Design review of a minibinder against ribosomal protein uL22

The starting design was an 81-residue minibinder with three helices, modelled against large ribosomal subunit protein uL22 from Desulfurellales. No binding measurements enter this review; the structures and outcomes were all computed.

Target sequence: MEARAFLRSAKISPIKVREVISLVKGKSVDEALVLLKYSNRKASFILKKLLESAVANALEQGMDVDSFKVKNVTADDGIRMKRYRARAMGRAGRIIKRTSNITVIIGK

Starting design: PEYYSDELEERVEDRAFYYVMDQYEAREAREGRYILASLSFQEEYDMFYPIFRRVFLEEVGVAPSDEFLDEFTRDLLESLQ

The binder gathered F17, V20, M21, Y24, L36, F48 and L80 around F45, a residue on a target helix. Its acidic side chains, spread over all three helices, formed salt bridges with target lysines and arginines. The loop after helix 1 lay against target L33, E52 and V55, with the backbone of binder L36 and A37 hydrogen-bonded to E52. Each step below was made on, and compared with, the best design up to that point, called the template.

The first step was E10L in helix 1, replacing a glutamate that formed a salt bridge with target K16. The takeaway for E10L was that predicted binding deteriorated. The variant could not be placed on the target with confidence. Leucine cannot pair with a lysine's charge, so loss of the bridge was the likely cost, and E10 stayed.

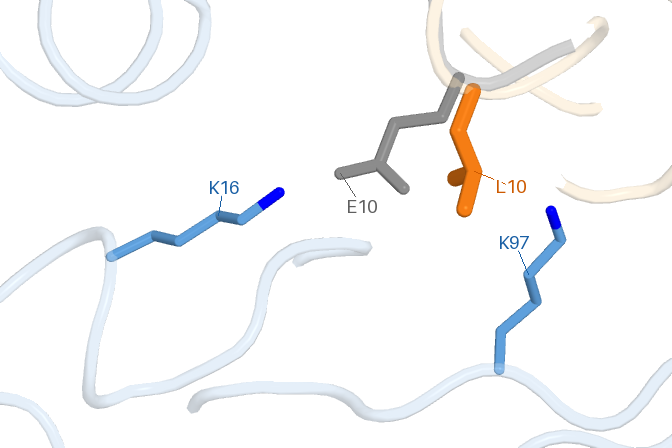
E10L is laid onto the template's pose near target K16 and K97, with the old side chain gray, the new one orange and target residues blue. Dashes in these pictures mark polar contacts in a single prediction; the text follows the consensus of the predictions, so the two can differ.

Next came E2V, in the binder's N-terminal loop, where the glutamate only grazed target A86. All told, the E2V variant was predicted to bind about as well as the template. Valine brushed target R87 and A88 just as lightly, suggesting that this position contributed little with either side chain. The edit was not carried forward.

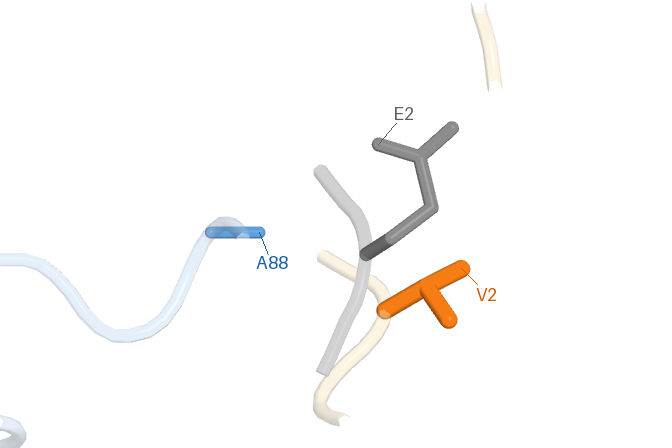
E2V is shown near target A88, with the old binder laid onto the new pose.

The third step combined A37L and L80E. Binder A37 rested against target E52 and hydrogen-bonded to it through the backbone, while L80 in helix 3 lay on target F45 and I46. When evaluated, the pair hurt predicted binding and was dropped. No reliable arrangement of the complex emerged. A charge against the hydrophobic patch could have been costly, as could extra bulk in the closely fitted loop, but the two effects could not be separated.

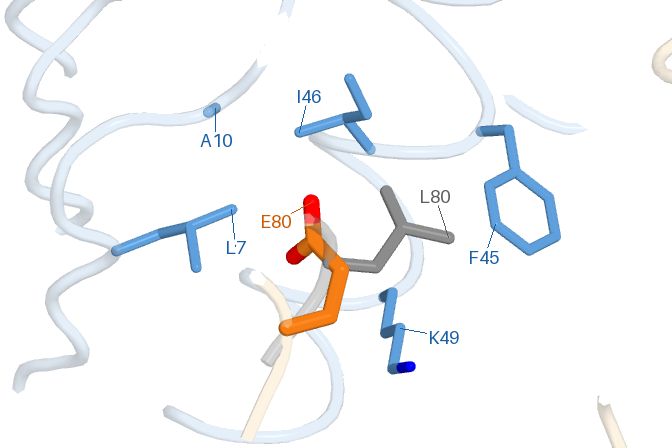
L80E is laid onto the template's pose near target F45, I46 and K49.

The fourth step, L76F, changed a helix 3 leucine that lightly touched target K11 and K42. Per the model, binding moved downward relative to the template, which stayed in place. The variant's position was uncertain. The leucine's sparse contacts did not explain the loss, although a rigid ring may have needed more room than the site offered.

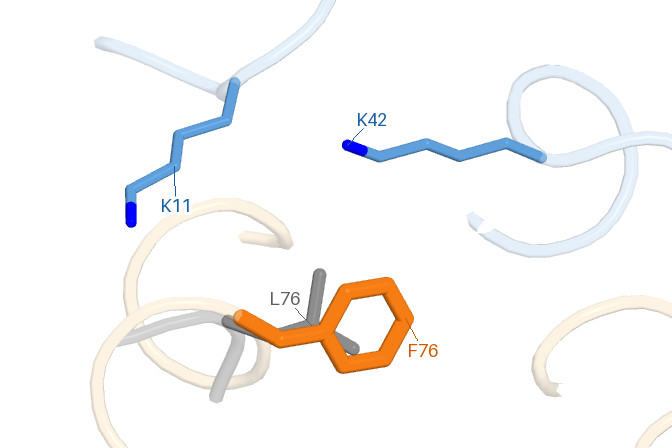
L76F is overlaid on the template's pose beside target K11 and K42.

D75E lengthened the neighboring aspartate, which leaned on target R83 and formed a salt bridge with it. Here the takeaway was that predicted binding improved. The glutamate lay against target K11 and R83 and formed salt bridges with K11, R83 and R85. Its extra methylene probably let the same charge reach farther into this basic cluster. The D75E variant became the template.

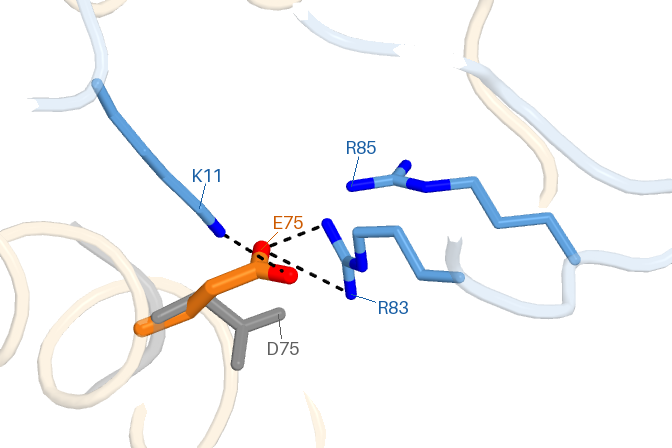
D75E is shown with target K11, R83 and R85.

L76F was then tried on the new template, where the leucine made only glancing contact with target K42. All told, this variant was predicted to bind much more weakly, and it had no dependable pose. Since phenylalanine fared poorly beside either D75 or E75, the difficulty probably lay in its own size or shape. L76 was retained.

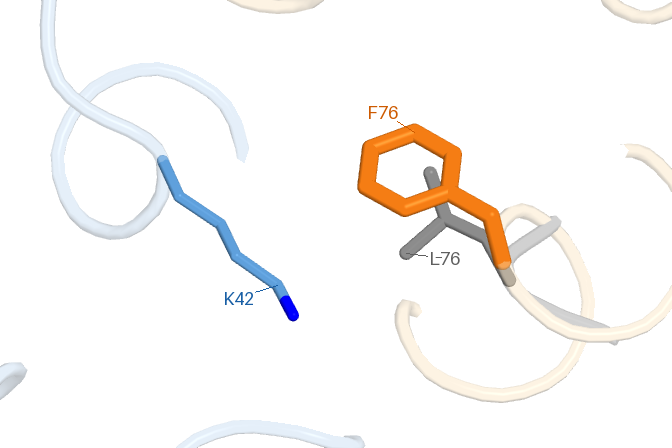
L76F is laid onto the pose of the E75 template beside target K42.

The seventh step paired E44K with E75M. Binder E44 in helix 2 formed a salt bridge with target K49, and E75 engaged target K11, R83 and R85. Evaluated together, the edits hurt computed binding, and neither was kept. The model left the docking unresolved. Lysine would have faced a like charge and methionine could form no salt bridges, so either or both may have been responsible.

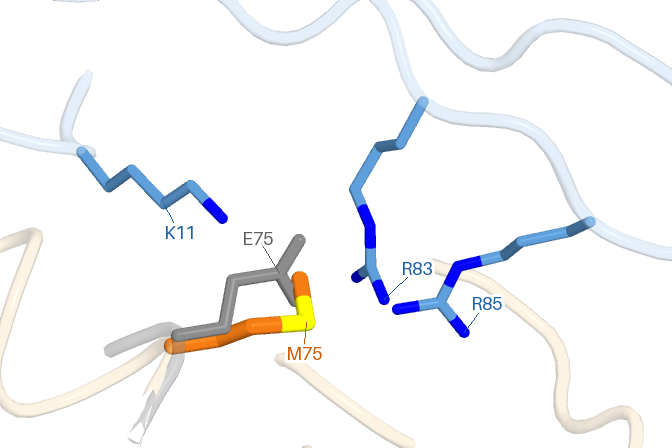
E75M is overlaid on the template's pose among target K11, R83 and R85.

Y34P altered the loop after helix 1, where the tyrosine lay across target L33, E52 and V55. Per the model, binding after Y34P moved sharply downward, with no trustworthy placement. Proline removes the broad aromatic surface and restricts the backbone, which may also have disturbed the nearby hydrogen bonds from binder L36 and A37. The template kept Y34.

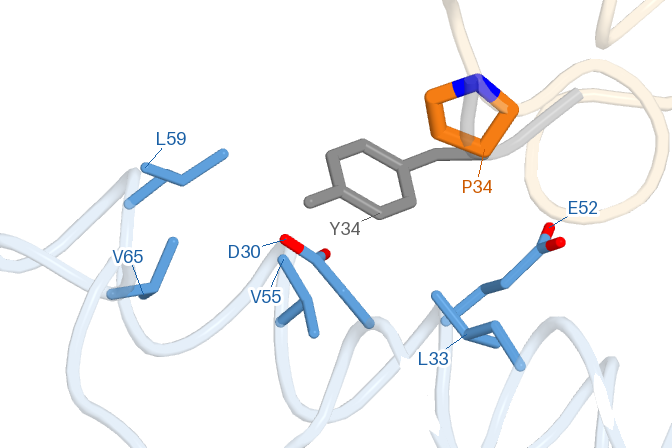
Y34P is laid onto the template's pose near target D30, L33, E52 and V55.

The ninth step was Y24R in helix 1. This tyrosine had touched target F45 in the starting design but had no consistent target contact in the current template. The takeaway for Y24R was that predicted binding deteriorated greatly, so it was set aside. The complex was too uncertain to show new contacts, and lost contacts offered no explanation. One possibility was that the added positive charge was poorly tolerated near target K48 and F45.

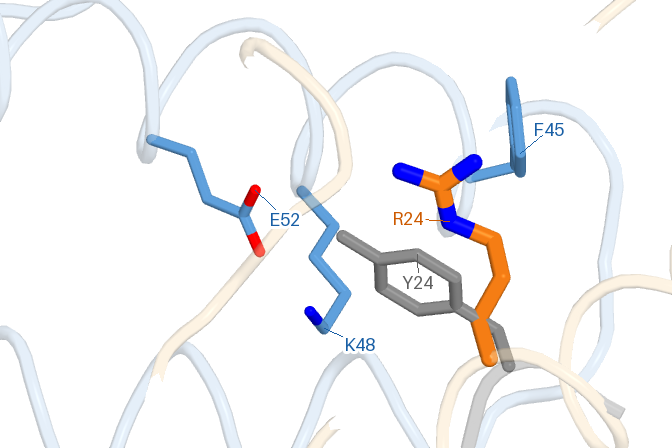
Y24R is overlaid on the template's pose near target F45, K48 and E52.

S79N replaced a helix 3 serine that nestled against target A10 and K11 and hydrogen-bonded to the K11 backbone. All told, the S79N variant was expected to bind far more weakly. No convincing pose was found. Asparagine can also form hydrogen bonds, but it was probably too large for a position so close to the target's main chain. S79 stayed.

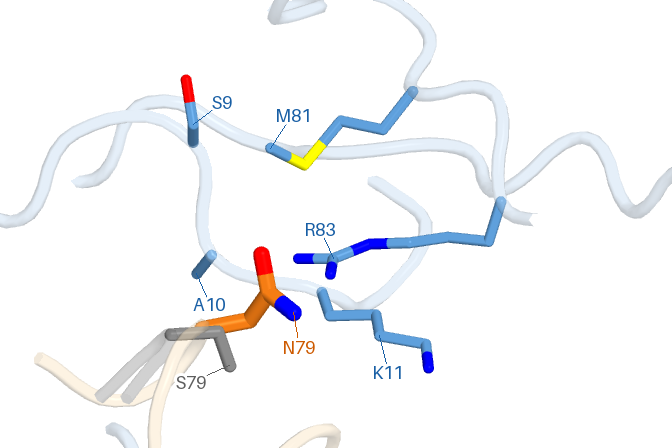
S79N is shown with target S9, A10 and K11.

The next step made two helix 1 edits, F17V and E28Q. Binder F17 pressed against target K42 and F45, while E28 formed a salt bridge with target K48 but also sat near the like charge of target E52. On evaluation, the pair greatly helped predicted binding. V17 contacted target R41 and F45, Q28 had no persistent partner, and binder Y24 now lay against target K48 and hydrogen-bonded to E52. A smaller side chain and relief of repulsion may have let the helix settle better, though this step alone could not divide the credit. Both edits joined D75E in the template.

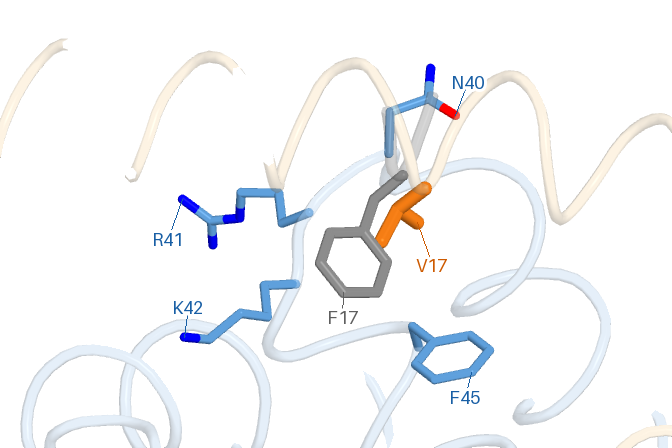
F17V is shown with target N40, R41, K42 and F45.

Q28E then restored the acid while keeping V17, replacing a glutamine that had no lasting contact with the target. Per the model, binding moved steeply downward relative to the template, and the variant lacked a well-defined pose. Because the two side chains are almost the same size, charge was the likely cause, with repulsion from target E52 perhaps outweighing attraction to K48. Q28 was kept.

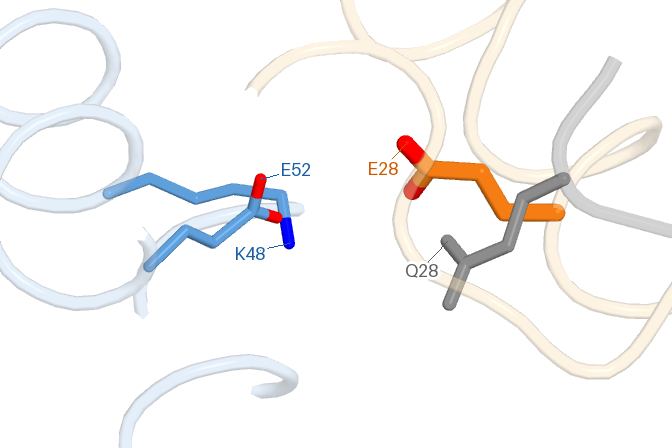
Q28E is laid onto the template's pose near target K48 and E52.

V17F was the complementary reversal, keeping Q28 and replacing the valine that sat against target R41 and F45. The takeaway was a large deterioration in predicted binding. Phenylalanine again contacted target K42 and F45, and binder Y24 lost its packing against target K48. The ring apparently changed how helix 1 lay, with effects two turns away. V17 stayed, and the two reversals indicated that the template depended on both V17 and Q28.

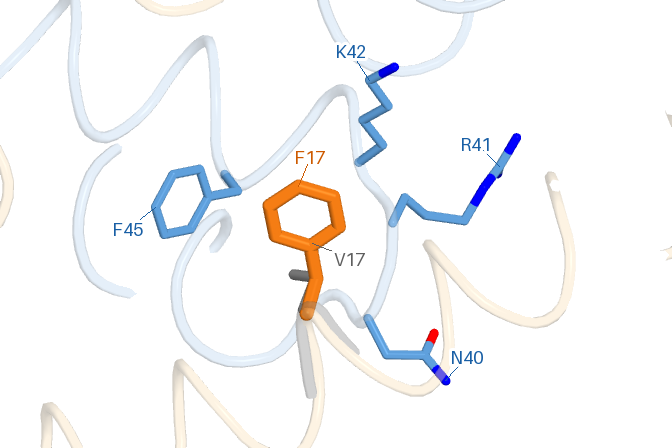
V17F is shown among target N40, R41, K42 and F45.

V20F enlarged a valine one turn along helix 1, which by now only skimmed target F45. All told, the V20F variant was modelled as binding much more weakly and was not adopted. The new ring did pack against F45, but binder Y24 lost both its contact with target K48 and its hydrogen bond to E52. As at position 17, added bulk seemed to shift the helix, and a closer local contact did not make a better interface.

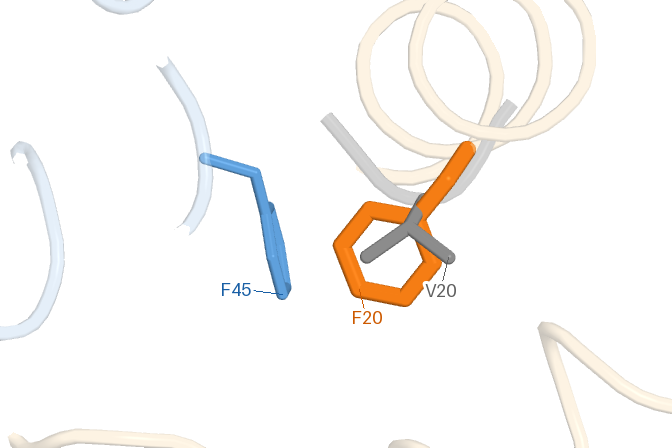
V20F is shown beside target F45.

V17D put an aspartate in place of the valine touching target R41 and F45. When binding was computed for V17D, the edit hurt it severely, and the binder could not be confidently docked. Despite the basic target residues nearby, burying a carboxylate against F45 was probably costly, and aspartate is also unfavorable within helices. Together with the phenylalanine result, this suggested a need for a side chain both compact and nonpolar. The template was unchanged.

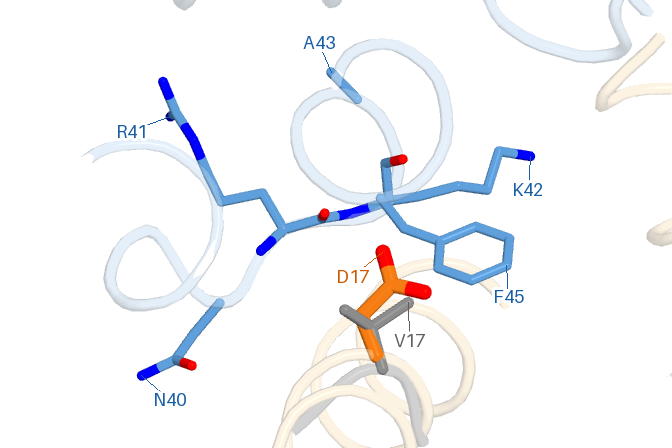
V17D is overlaid on the template's pose near target R41, K42 and F45.

Y24V replaced the tyrosine that lay against target K48 and hydrogen-bonded to target E52. Per the model, binding after Y24V moved upward, and the edit was kept. Valine made no regular target contact, while binder Y34 gained a hydrogen bond to target D30 and gave up its contact with V55. The contacts did not fully explain the gain, but a small neutral residue may have let the loop resettle without adding the charge that arginine had brought. This also suggested that the Y24 contacts lost with V17F and V20F had been signs of a shifted helix more than causes of those outcomes.

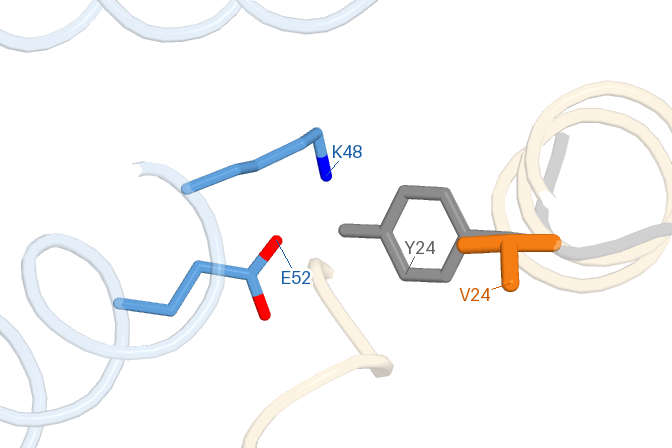
Y24V is shown with target K48 and E52.

The best design overall carried F17V, Y24V, E28Q and D75E. It was predicted to bind far better than the starting design, and its interface was modelled with confidence.

Final design: PEYYSDELEERVEDRAVYYVMDQVEARQAREGRYILASLSFQEEYDMFYPIFRRVFLEEVGVAPSDEFLDEFTRELLESLQ

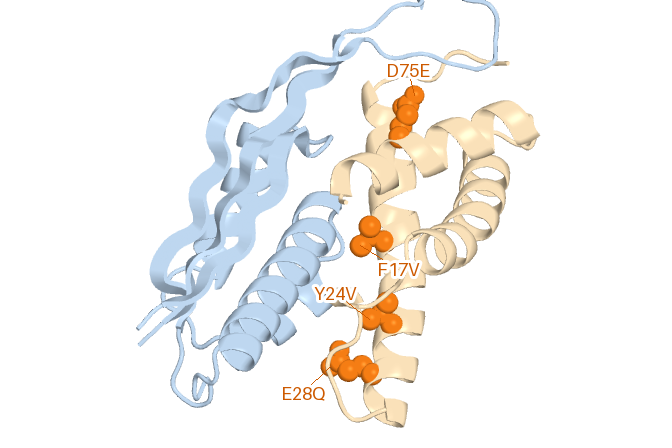
The final complex is shown with the target pale blue, the binder pale orange and the side chains that differ from the start as orange spheres.

Taken together, the predictions favored a closely fitted hydrophobic patch around target F45, supplied in the final design by binder V17, M21, L36, F48 and L80. Valine was preferred to an aromatic ring at binder positions 17, 20 and 24, and leucine to phenylalanine at 76. In the loop, tyrosine at 34 covered target L33 and E52, while the backbone of L36 and A37 hydrogen-bonded to E52. At binder position 79, a small serine suited the close approach to the backbone of target K11.

Around that patch, the predictions favored acids within reach of the target's basic residues, most directly binder E10 for target K16 and glutamate over aspartate at 75 for target K11 and R85. Binder D6, E9, E13, E25 and E44 also formed salt bridges, though none was edited alone. Position 28, near target E52, did better with neutral glutamine. The changes to avoid, by these predictions, were an acid at 17 or 28, arginine at 24, proline at 34, extra bulk at 17, 20, 76 or 79, and the replacement of salt-bridging acids with nonpolar or basic side chains.